Mutating a minibinder against a Leptospira tetratricopeptide repeat protein

The target was a tetratricopeptide repeat protein from Leptospira.

Target sequence: MIKYQIALLFIISFGLHANPVLDESAEDILKITRLSRIPSVITSLEERAIQKMETNELISAREDLKKAIQLKHAIGMKESEGNASLLLQISKLESRLGNRCEANQYSHLAKRIALRIGVNLGAVALDRAVVPDRKPEGCVEVSWLKE

Starting binder sequence: MALDLSDDSAEELEEFGKDFQEAYGKDGQEAARELLLAAKSKSSAESIRAYIARMRQRLDSTKDPRAREAYALLIAFGLSILARRERRQ

All structures and binding effects described here were predicted by computation, and none was measured.

1. The binder mutations M1Q, A67K, I75V and L79K left predicted affinity about the same, so the starting design remained the running best. Loop residue M1 had rested against target L30, whereas Q1 only grazed target L35 and A74. The other positions, in helix 4, made no lasting target contact, which may explain their tolerance.

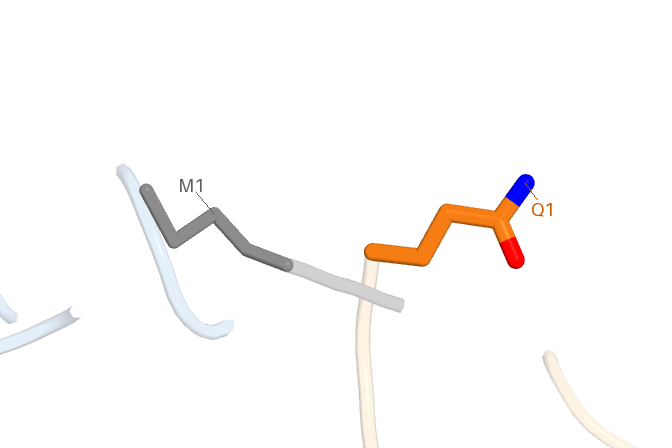
M1Q, with the old binder overlaid on the new pose and no target residue near enough to draw; close-ups show old side chains in gray, new ones in orange and target residues in blue. These views use one predicted model apiece and draw its polar contacts as dashes; the text goes by what most predictions agree on, which may be fewer bonds.

2. A76S, in helix 4, was favored by the calculation and became the running best. Alanine had lightly touched target G76, and serine brushed both target I75 and G76. Serine adds a hydroxyl with little bulk, which plausibly suited the polar backbone there.

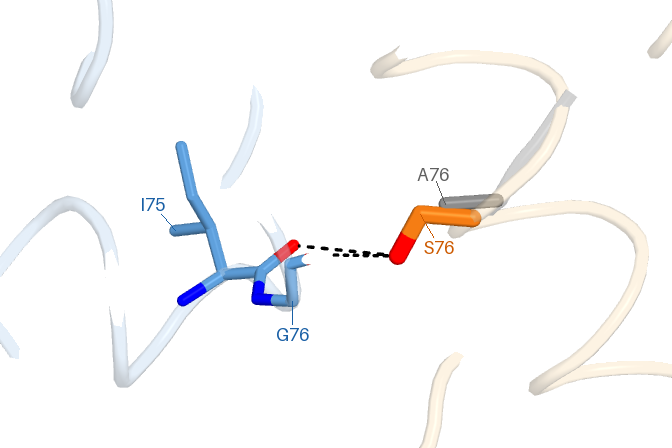
A76S beside target I75 and G76.

3. Combining A72G, L73A, S76A and F77L gave much lower predicted affinity, and the variant was dropped. Along helix 4, position 72 lost target M77, position 73 kept M77 but lost target I75, and position 77 lost target L35. Shrinking these side chains probably left nonpolar surface uncovered, although the variant also undid the favorable serine.

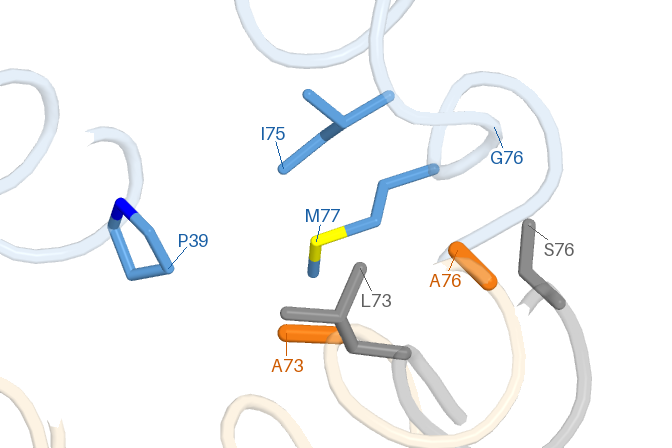
L73A and S76A with target P39, I75, G76 and M77.

4. M1Q, P65S and E69D were strongly disfavored and were not kept. Binder E69, in helix 4, had formed a salt bridge with target K72. Aspartate, one carbon shorter, lost it while still contacting target M77 and the G82 backbone. Binder Q1 and S65 made only glancing contacts. The lost bridge may have contributed, but its effect was not isolated.

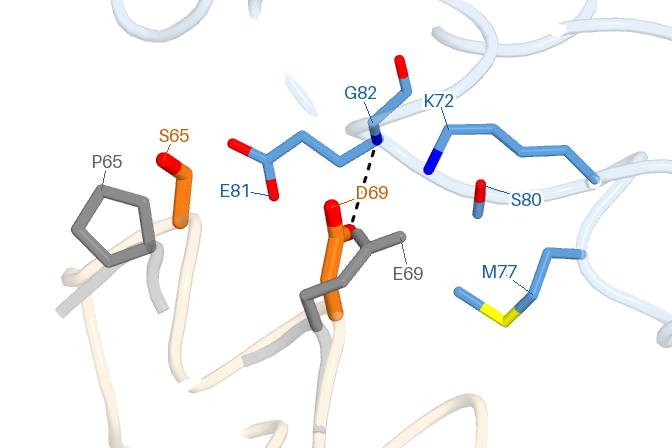
E69D and P65S with target K72, M77, E81 and G82.

5. Predicted affinity was higher with A50E, L59R, P65S and S80R, and all four entered the running best. In helix 4, binder S80 had made no stable contact, whereas the long arginine lay against target L35 and hydrogen-bonded to the target A74 backbone. Binder L73 also gained target P39, and binder F77 gained target S36. Arginine's reach is a plausible but unproven explanation, since binder S65 only skimmed target E81 and the helix 3 mutations lay outside the interface.

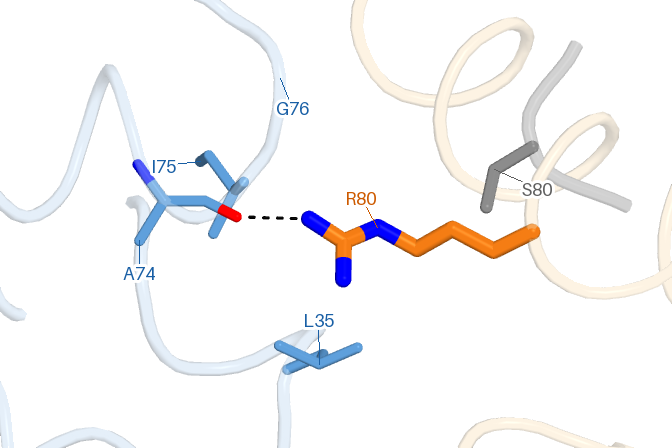
S80R with target L35, A74, I75 and G76.

6. The calculation strongly disfavored S65T, F77A and R80A, leaving the running best unchanged. The variant could not be placed reliably on the target, so its contacts were unknown. Binder F77 and R80 had both covered target L35, and cutting them back to alanine probably removed that support.

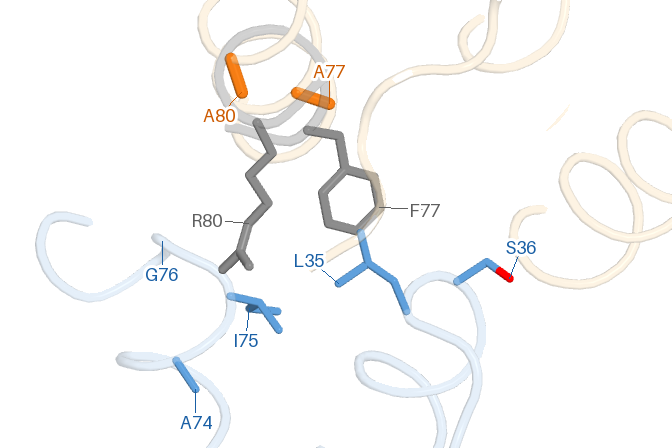
R80A and F77A with target L35, S36, A74 and I75.

7. With L3K, S65G, E69R and L73F, predicted affinity was far lower, and the variant was discarded. No dependable binding arrangement emerged. Possible causes included a charge where binder L3 had met nonpolar target L35, a positive residue facing target K72, and a rigid ring where binder L73 had fitted among target P39, I75 and M77.

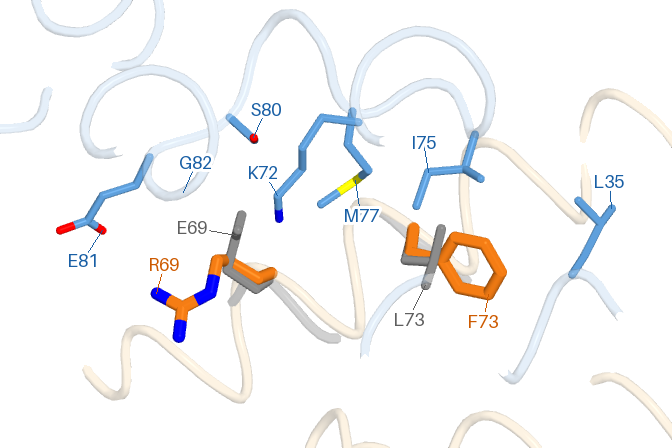
L73F and E69R, overlaid on the earlier design's pose, with target L35, K72, I75 and M77.

8. E15W, F16T, L73W and S76W were heavily disfavored and set aside. In helix 1, W15 lay against target R34 but could not replace glutamate's salt bridge, while T16 still met target S36. The helix 4 tryptophans reached further across the target, yet the binder shifted and its E69 lost target M77 and G82. The added bulk may have displaced a better fit.

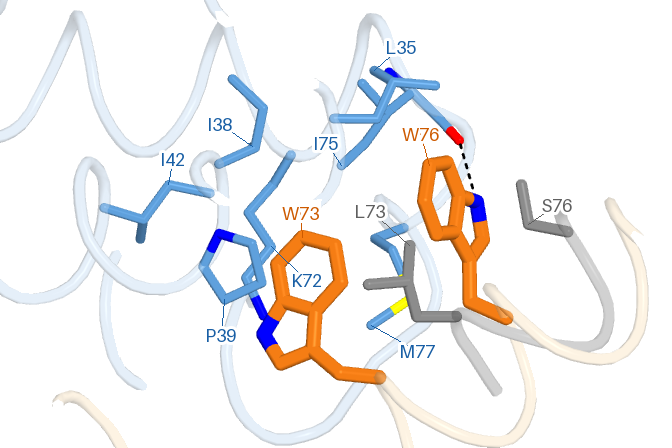
L73W and S76W with target L35, P39, I42, K72, I75 and M77.

9. M1Q alone lowered predicted affinity, so the running best stood. Methionine had grazed target L30, and glutamine grazed target L30 and L35. These faint contacts explained little, although binder F77 also lost its contact with target S36.

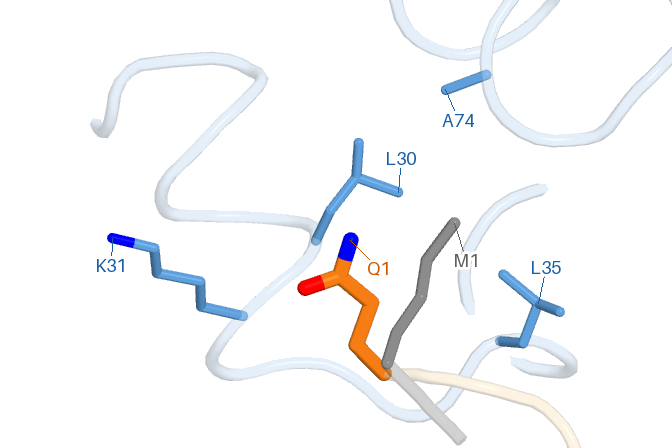
M1Q with target L30, K31, L35 and A74.

10. The variant carrying S6A, K40Q and S47G was strongly disfavored and went no further. These positions, in a loop, helix 2 and helix 3 respectively, had no persistent target contact before or after. Binder F77 lost target S36, but the contacts did not account for so large a drop. Glycine might have destabilized its helix.

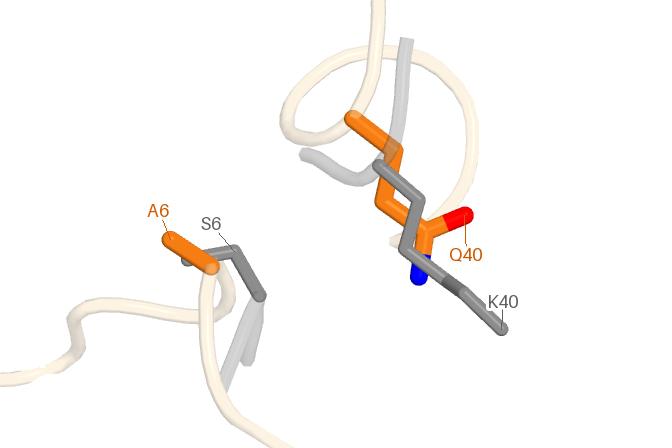
S6A and K40Q, with no target residue close enough to draw.

11. L3D, E22R, Y24V and A72V produced much lower predicted affinity and were not retained. The modelled complex was too uncertain to assign contacts. Previously, binder L3 had touched target L35, while binder E22 and Y24, in helix 1, had engaged target R37 and P39. Reversing the charge beside R37 and losing nonpolar packing were plausible causes, and valine's effect near target M77 could not be separated from them.

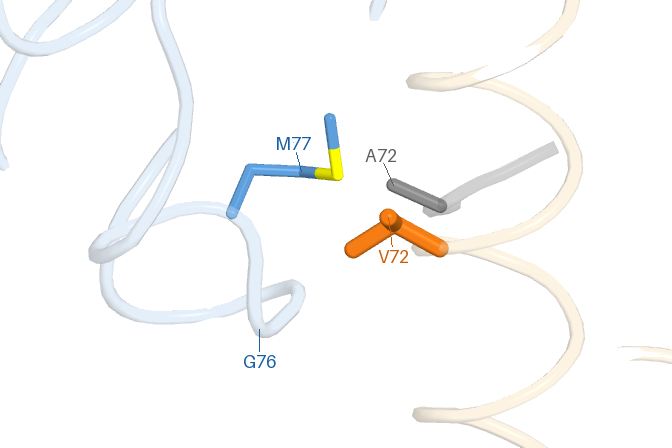
A72V beside target G76 and M77.

12. Predicted affinity fell sharply with M1Q, R66K and E69D, and the running best was unchanged. Binder D69 lost the bridge to target K72 but gained a hydrogen bond to the target E81 backbone. Binder A72 and F77 lost target M77 and S36 respectively, while positions 1 and 66 had little or no contact. These losses may have acted together.

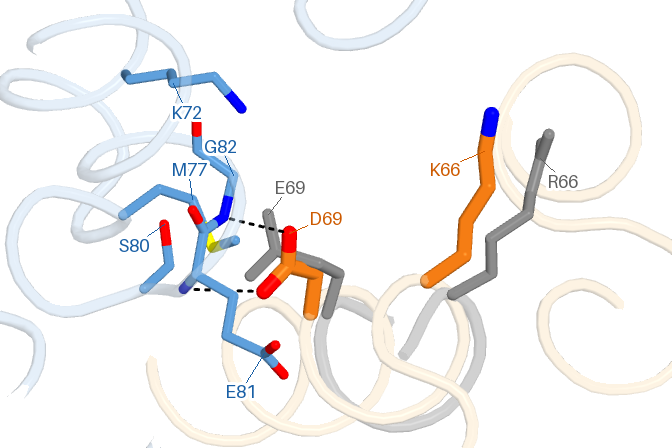
E69D and R66K with target K72, M77, E81 and G82.

13. M1Y, F20Y, A23S and Y24E were strongly disfavored and were abandoned. The calculation found no trustworthy placement. Binder F20, A23 and Y24 had lined helix 1 opposite target S36, P39 and S40. Making this face more polar, especially with a charge beside the proline ring, may have spoiled its packing.

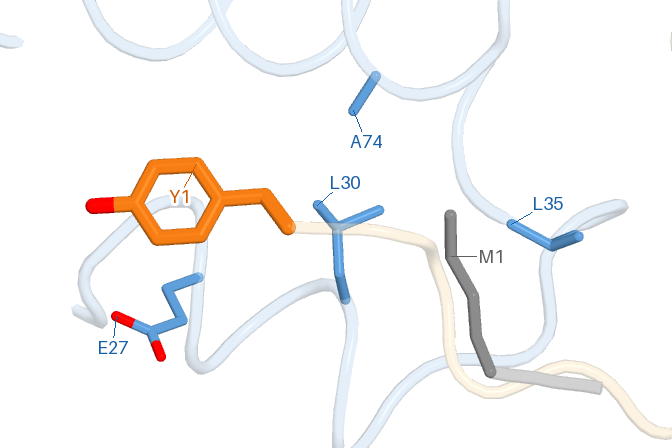
M1Y, overlaid on the earlier design's pose, with target E27, L30, L35 and A74.

14. M1Q, G17A and A72V raised predicted affinity and were carried into the running best. Binder V72 met target M77 as alanine had, but with a larger nonpolar side chain. Binder A17 made no steady contact and may have stabilized helix 1. Elsewhere, binder D19 gained a salt bridge to target R37, and binder E69 a hydrogen bond to the target E81 backbone. Since M1Q alone had been disfavored, the benefit probably involved G17A, A72V or both.

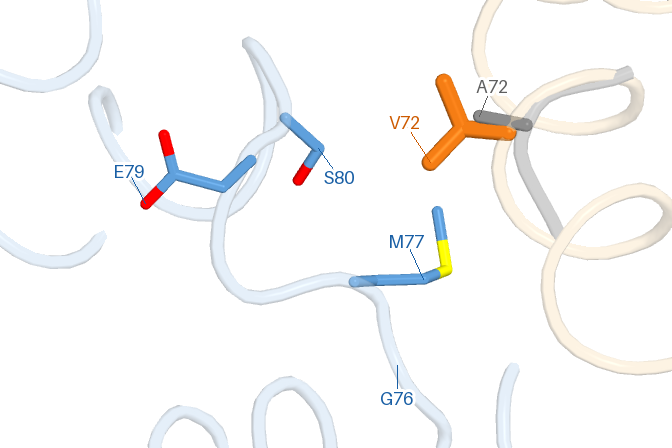
A72V with target G76, M77, E79 and S80.

15. E69D, R85L and Q89A made little difference to predicted affinity and were not adopted. Binder D69 lost the bridge to target K72 but held target M77 and the backbone of E81 and G82. Binder V72 and R80 lost some packing, and positions 85 and 89 stayed out of contact. The bridge thus seemed dispensable here, which cautioned against blaming it alone for variants 4 and 12.

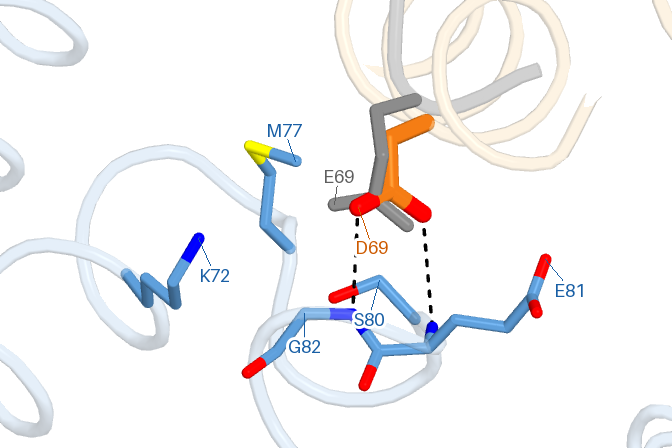
E69D with target K72, M77, E81 and G82.

16. R68Y, V72I, L73W and R80I gave far lower predicted affinity than the running best and were rejected. No reliable complex was obtained. Tyrosine could not reproduce binder R68's salt bridge to target E81, nor isoleucine the hydrogen bond from binder R80 to target A74. Larger residues at 72 and 73 may also have crowded target M77.

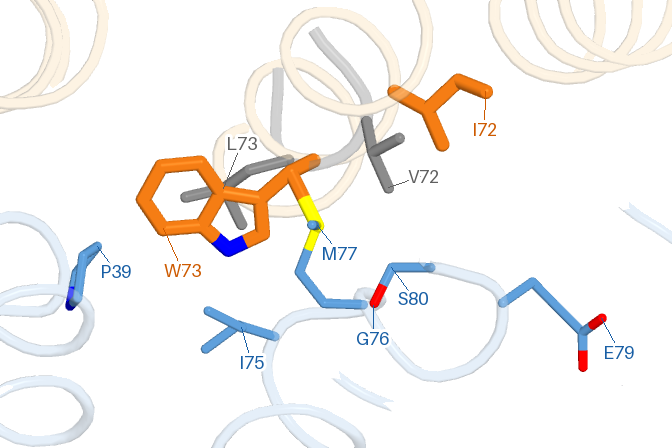
L73W and V72I with target P39, I75, G76 and M77.

The overall best was variant 14, with a confidently modelled interface and far higher predicted affinity than the start. It carried M1Q, G17A, A50E, L59R, P65S, A72V, A76S and S80R.

Final binder sequence: QALDLSDDSAEELEEFAKDFQEAYGKDGQEAARELLLAAKSKSSAESIREYIARMRQRRDSTKDSRAREAYVLLISFGLRILARRERRQ

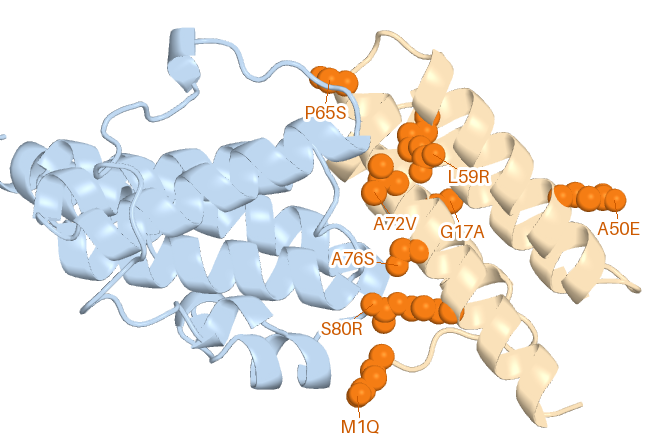
The final complex, with the target in pale blue, the binder in pale orange and side chains that differ from the start as orange spheres.

The predictions favored an interface carried by binder helices 1 and 4, with loop residue L3 against target L35. Helix 1 presented acidic E15, D19 and E22 to target R34 and R37, and aromatic F16, F20 and Y24 to target S36 and P39. Helix 4 laid nonpolar V72, L73 and F77 over target L35, P39, I75 and M77. Its small S76 and long R80 hydrogen-bonded to the target backbone at I75 and A74, while its R68 and E69 paired with target E81 and K72. Among the gains, only A76S was tested alone.

The calculations disfavored variants that reversed the acidic charges at binder positions 22 or 69, put charge at 3 or 24, trimmed the packing side chains of helix 4, or placed bulky rings at 73 and 76. Because those mutations came in groups, they marked patterns to avoid more firmly than individual culprits.